The target was a DUF2087 domain-containing protein from Chloroflexota, possibly a single domain of it: MSIGVIVPPIAISADEYQTHVERWAKMSRSGAAFPRRTKARLIALHYFQMAFEPERVYSEPQVNNYIKDGNLFDIDHVQIRRYLVDYRMLDRSSNGRSYTTSQEYLSLADWDPLVLQSHRPNPRRSPARER

The starting design was a 79-residue minibinder: QESEAARQFARQIRLLAQIAKMEAAENPSESREEARENLRETRELMIAIARKFGDTPEIRRFMNREYRRLVRFVRRLRQ

Predicted structure:
Amino acid sequence: MSIGVIVPPIAISADEYQTHVERWAKMSRSGAAFPRRTKARLIALHYFQMAFEPERVYSEPQVNNYIKDGNLFDIDHVQIRRYLVDYRMLDRSSNGRSYTTSQEYLSLADWDPLVLQSHRPNPRRSPARER
Amino acid sequence: QESEAARQFARQIRLLAQIAKMEAAENPSESREEARENLRETRELMIAIARKFGDTPEIRRFMNREYRRLVRFVRRLRQ
Repeated sequence: MSIGVIVPPIAISADEYQTHVERWAKMSRSGAAFPRRTKARLIALHYFQMAFEPERVYSEPQVNNYIKDGNLFDIDHVQIRRYLVDYRMLDRSSNGRSYTTSQEYLSLADWDPLVLQSHRPNPRRSPARER
Repeated sequence: QESEAARQFARQIRLLAQIAKMEAAENPSESREEARENLRETRELMIAIARKFGDTPEIRRFMNREYRRLVRFVRRLRQ
């Protein structure tokens, strides 16, 4: 560690991310209110971004289906898909027909590396989710 | 002196400010308290980014200028 450098708190920690997702999942019976504040939105949208692999091209119906499968919120997949593009988590092709992942959103905050590991191009789901 | 790191920092702060402007524009009826909390949170994110780039006086001056521009934008929406 460099002398004279104070290690700052992580802006989006793994504990904070997990706390938000767990809270929203508990409210899903009535649909959690989609957050209005930037930090909470980054967390919520990153949660959706985890469904997408960096090397893959998706159609709009595929994107919609991945969002629907994990939607915890009171807004629909169309609005969430628009946010994913606006927040630089997906890139929409110029002809509007395909989507790819974008990593540009990572520049919007100081992310805990543990949070970011979940969206790497791994098999569709974490092995820990097997029941 | 202009460096790649300085350009990258400027890009990241401007992008974050752009996102915050979009969010404010989505809900022009937000309360004054809600607007203050959103701005405060955005500033916290900007400070965390500034720390990643060394948190020098030059970095802080740029960040503060962008933050003040964001505050003015949000205030105009509320008028």

The site comprised target helix residues T38, K39, R41, Y83, D86, Y87, E104, S107 and L108, together with loop residues including R36, R37, R88, A109 and D110. The binder met it with two helices, the first contributing residues from R11 to E26 and the second from E37 to K52. All structures and binding outcomes described here were computed from modelled interfaces rather than measured. Each mutant carried one change to the binder and was compared with the working design, the best sequence up to that point.

The first change, E41->I, replaced a helix 2 glutamate that formed a salt bridge with target R37, packed against R37 and K39, and hydrogen-bonded to the backbone of T38. The predicted effect was strongly negative. The binder shifted, leaving the isoleucine against target P9, and binder L45 and I49 lost their contacts with target T38 and L108. A hydrocarbon side chain probably could not replace the polar interactions that positioned this helix.

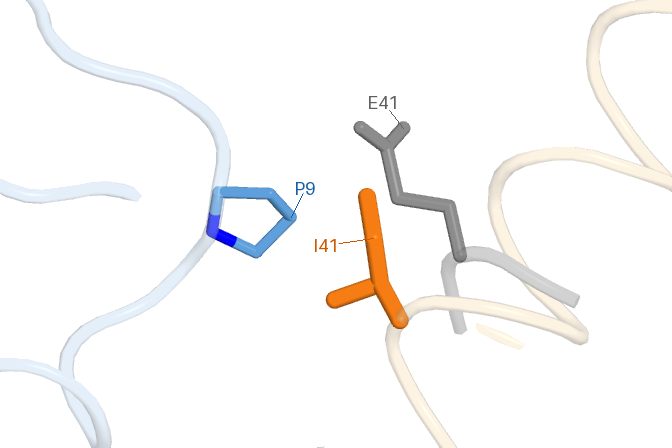
E41->I near target P9, with the old binder laid onto the new pose, the old side chain in gray, the new one in orange and target residues in blue. In every panel, a dashed line is a polar contact in that particular model; the text goes by what most predictions agree on, which may be fewer bonds.

E41->Y put an aromatic ring in place of the same glutamate beside target R37, T38 and K39. This was computed to be highly unfavorable. In a shifted pose, the tyrosine lay against target P8, P9 and I10 and hydrogen-bonded to the L108 backbone, while binder E23 stopped packing against target Y87. The new contacts apparently did not make up for leaving the basic patch.

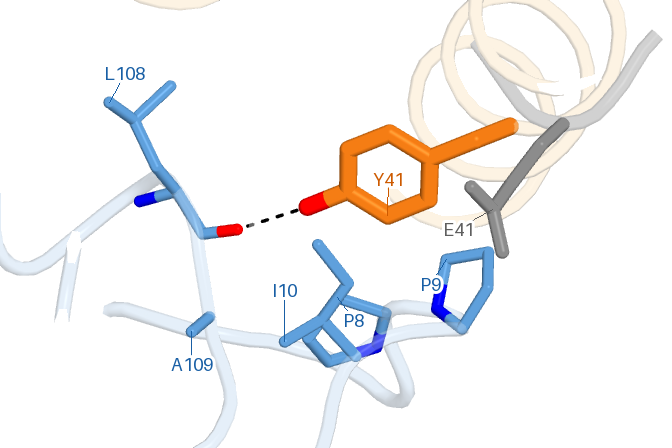
E41->Y with target P8, P9, I10, L108 and A109, the old binder superimposed on the new pose.

In helix 1, L15->Y enlarged a leucine that sat among target R88, E104 and L108. The mutant was inferior by the score. The tyrosine packed against target Y87, R88 and L108 and hydrogen-bonded to the backbone of Y87 and R88, but no longer touched E104. Leucine may simply have matched the shape of this space better.

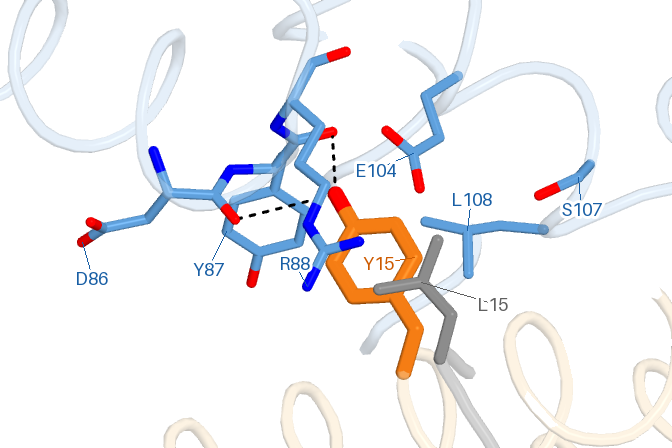
L15->Y among target Y87, R88, E104 and L108.

E41->M offered a flexible, nonpolar substitute for the glutamate paired with target R37. It was predicted to diminish binding greatly. The pose moved again, with the methionine on target P9 and I10 and binder L45 and I49 parted from their original partners. Since branched, aromatic and flexible side chains had fared alike, the loss of the carboxylate seemed the common cause.

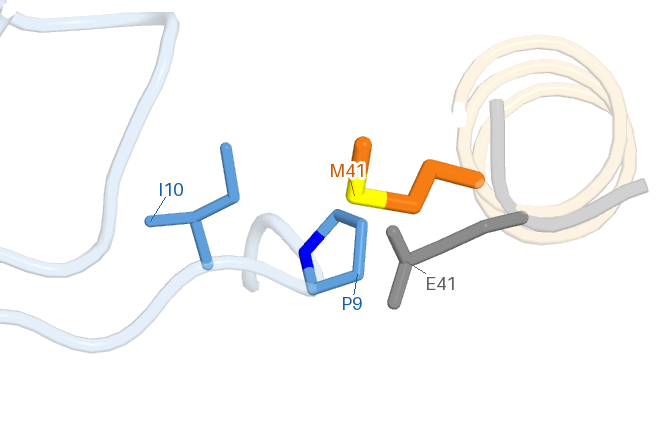
E41->M beside target P9 and I10, with the old binder overlaid on the new pose.

With L15->S, the leucine contacting target R88, E104 and L108 became small and polar. The predicted effect was negative and large, and the complex could not be modelled with confidence. Together with the tyrosine result, this suggested a need for a medium-sized hydrophobic residue, with too little bulk being more costly than too much.

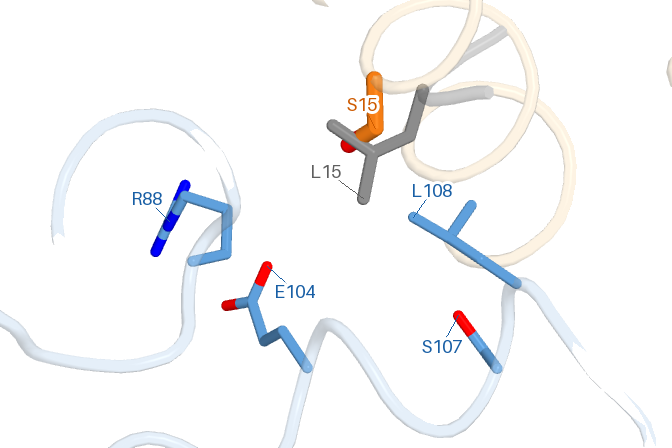
L15->S with target R88, E104, S107 and L108.

E23->L altered a helix 1 glutamate that hydrogen-bonded to target T38 and Y87 and packed against both, as well as R41. The change was computed to be unfavorable. Leucine touched target R36, T38 and R41 but made neither hydrogen bond, and binder I19 lost contact with target L108. Despite new hydrogen bonds elsewhere to target S107, the hydroxyls of T38 and Y87 probably needed a polar partner.

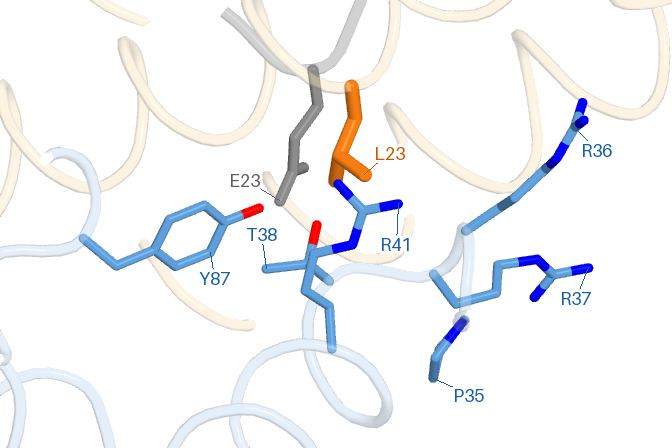
E23->L amid target R36, T38, R41 and Y87.

K52->R exchanged one basic residue for another in helix 2, where the lysine had only packed against target D110. This was predicted to boost binding. The arginine formed a salt bridge with D110 and hydrogen-bonded to the backbone of target S107 and A109, and binder L45 gained contact with A109. Its broad guanidinium group likely allowed it to engage the carboxylate and backbone carbonyls at once. The mutant became the working design, and subsequent changes were made on top of K52->R.

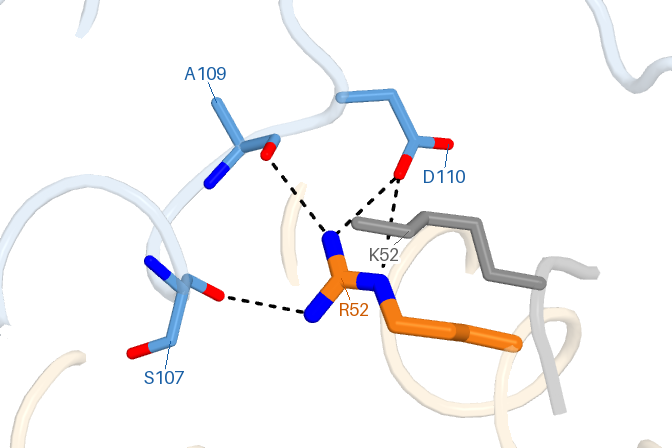
K52->R alongside target S107, A109 and D110.

E41->K reversed the charge of the glutamate, which in the new working design packed against target R37 without the earlier salt bridge. By the score, the mutant was inferior. The lysine placed its positive charge near R37, the pose shifted, and binder R52 lost its salt bridge with target D110. Repulsion from the basic patch was a plausible cause.

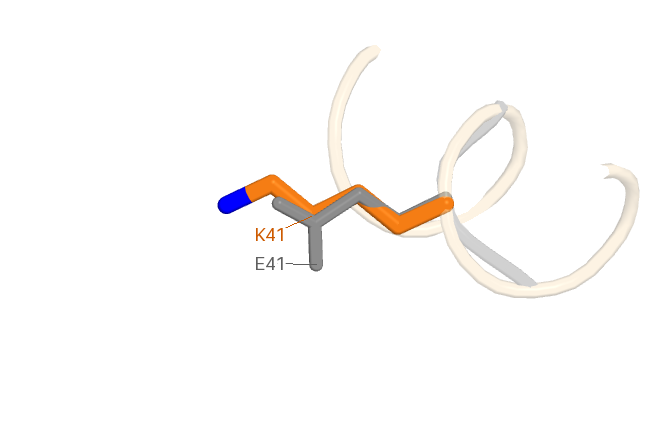
E41->K, with the old binder laid onto the new pose.

T42->H placed a larger polar side chain at a helix 2 position that only grazed target T38. The predicted effect was essentially neutral, and the working design was retained. The histidine packed against T38 and hydrogen-bonded to it, while binder E44 reached target I10. The added hydrogen bond may have only repaid the cost of removing water from the polar groups.

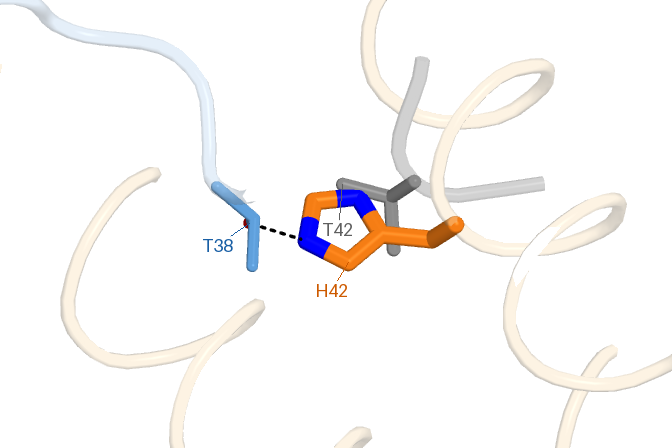
T42->H next to target T38.

The change N38->E added a negative charge to a helix 2 residue that hydrogen-bonded to target R37. It was predicted to diminish binding. The glutamate did form a salt bridge with R37, but binder L15 lost contact with target E104, and binder L45 with target A109. With binder E37 and E41 already near that arginine, another acid may have added little while disturbing the fit elsewhere.

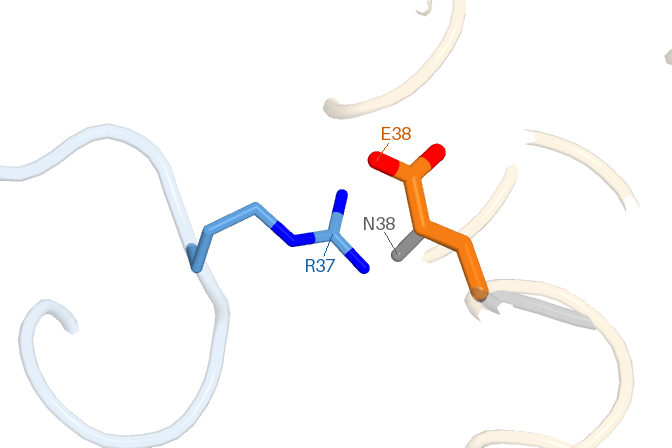
N38->E and target R37, with the old binder superimposed on the new pose.

E41->Y was then made in the design containing R52, again replacing the glutamate that rested on target R37. The result was far inferior by the score. The tyrosine settled on target I10 and T38 in a shifted pose, and the salt bridge from binder R52 to target D110 was lost. Arginine at position 52 thus did not appear to make the ring any more acceptable.

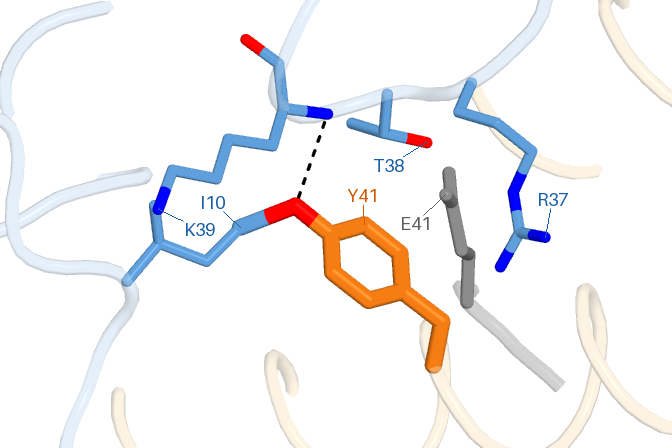
E41->Y with target I10, R37, T38 and K39.

E37->H replaced the helix 2 glutamate that packed against target R37 and formed a salt bridge with it. The change was computed to be very unfavorable. The histidine found no consistent partner, and binder L45 lost target A109. Being shorter and mostly uncharged, histidine was presumably unable to hold the arginine.

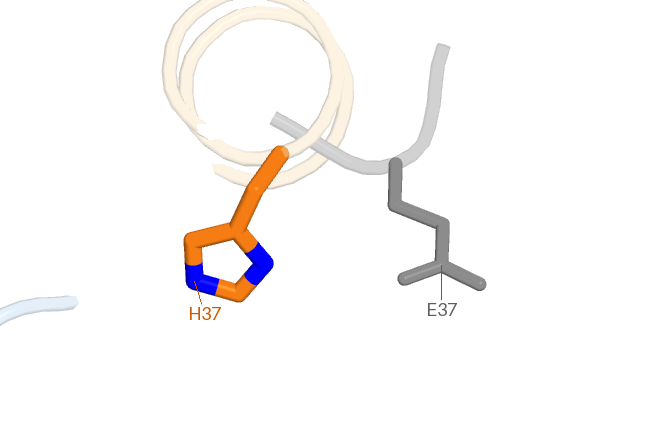
E37->H, with the old binder overlaid on the new pose.

At the end of helix 1, E26->A truncated a glutamate that formed a salt bridge with target R41 and both packed against and hydrogen-bonded to target Y83. Binding was predicted to diminish sharply. Alanine made no lasting contact, and binder M22 came away from target Y87. A new hydrogen bond from binder N27 to target R36 apparently could not replace a carboxylate that tied the arginine and tyrosine together.

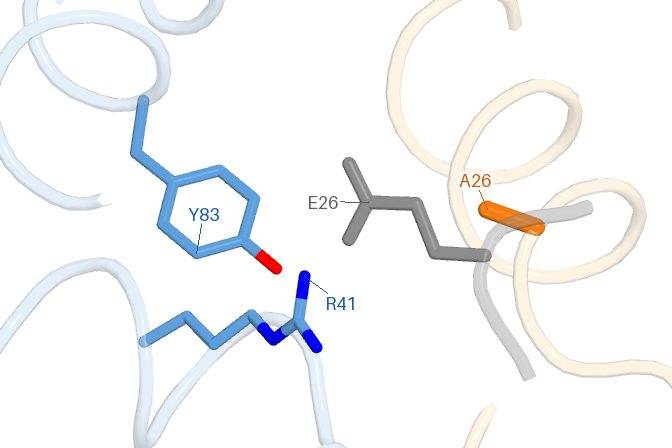
E26->A facing target R41 and Y83.

R11->Y substituted the helix 1 arginine that formed a salt bridge with target E104. The mutant was about level with the working design by the score and was not carried forward. The tyrosine hydrogen-bonded to E104 and packed against it, which suggested that a neutral donor could stand in for the charge at this edge of the site.

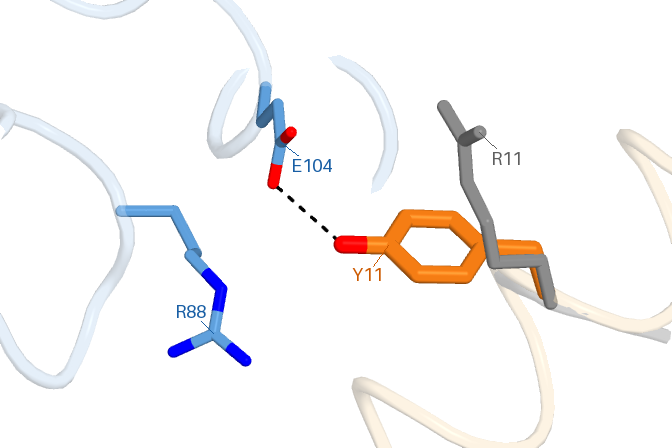
R11->Y near target R88 and E104.

L45->R introduced a charge at a helix 2 leucine lying against target T38 and A109. Here the predicted effect was negative. The binder shifted, and the arginine packed against target I10 instead, with no salt bridge. A long cationic side chain was probably a poor match for the small, uncharged residues that leucine had covered.

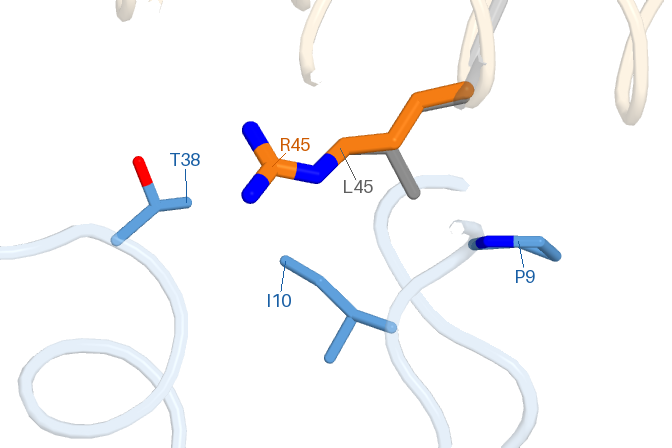
L45->R with target P9, I10 and T38, the old binder laid onto the new pose.

E41->Q kept the shape of the glutamate on target R37 but removed its charge. This was computed to be unfavorable. Glutamine made only marginal contact with R37, binder L45 moved from target A109 to P9 and I10, and binder L15 lost target E104. The charge itself therefore seemed to matter, although the polar glutamine and lysine both cost less than tyrosine in the same background.

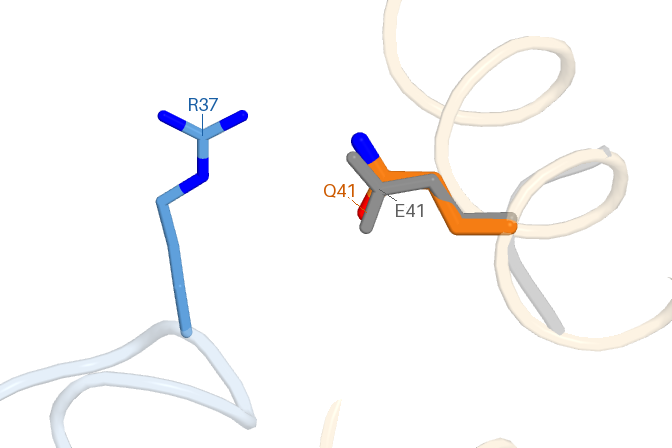
E41->Q beside target R37, with the old binder superimposed on the new pose.

I19->W placed the largest side chain in the middle of helix 1, where isoleucine packed against target Y87. The mutant was greatly inferior by the score, and no reliable binding arrangement emerged. The indole ring may have been too large for the space beside Y87, although the uncertain model could not establish this.

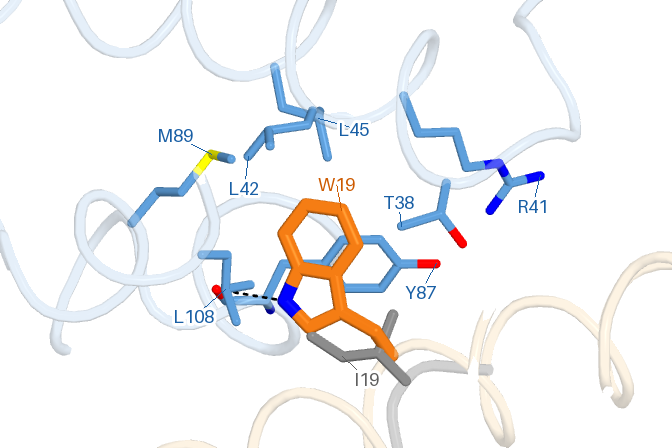
I19->W among target T38, R41, L42, L45, Y87, M89 and L108.

A48->G removed the methyl group of a helix 2 alanine that lightly brushed target D110. The predicted effect was positive, and the change was kept. Glycine remained in equally faint contact with D110, so the contacts did not explain the gain. Because glycine usually destabilizes helices, the result offered no general rule.

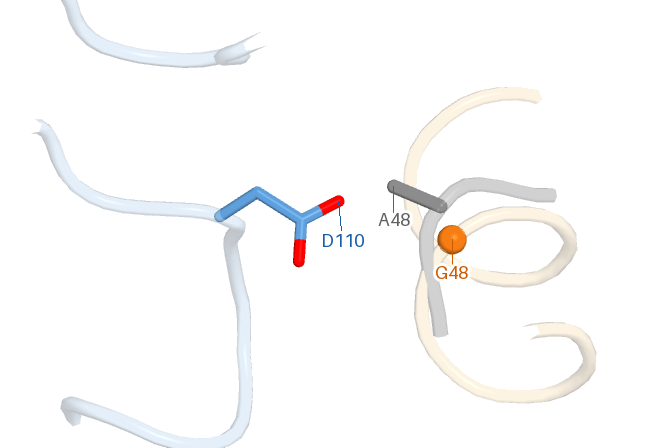
A48->G near target D110.

The best design overall was K52->R + A48->G, which was far superior to the starting design by the score and had a confidently predicted interface. Its sequence was: QESEAARQFARQIRLLAQIAKMEAAENPSESREEARENLRETRELMIGIARRFGDTPEIRRFMNREYRRLVRFVRRLRQ

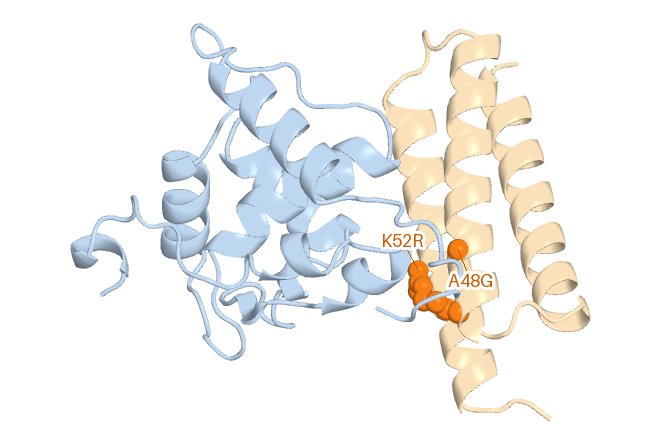
The whole final complex, with the target in pale blue, the binder in pale orange and the changed positions shown as orange spheres.

Taken together, the predictions favored acidic binder residues facing the target's basic and hydroxyl-bearing patch. These were E26 against target R41 and Y83, E23 against target T38 and Y87, E37 against target R37, and E41, which in the final model packed against target R37 and K39 and hydrogen-bonded to the backbone of T38 and K39. Every replacement tried at these positions was predicted to diminish binding. More acid was not automatically preferred, since neutral asparagine was superior to glutamate at binder position 38.

Beside this polar network, the predictions favored medium-sized aliphatic side chains: binder L15 against target R88, E104 and L108, binder I19 against target Y87, and binder L45 against target T38 and A109. Binder L16 and M22 added packing but were not varied. Near target D110, the preference was for arginine at binder position 52, able to reach both the carboxylate and the nearby backbone, and, for unexplained reasons, glycine at 48. Binder positions 11 and 42 tolerated tyrosine and histidine, respectively, without predicted gain. The models argued against hydrophobic or basic residues at 41, serine or tyrosine at 15, tryptophan at 19 and arginine at 45, and against changes that drew helix 2 toward target P9 and I10 at the expense of its established contacts.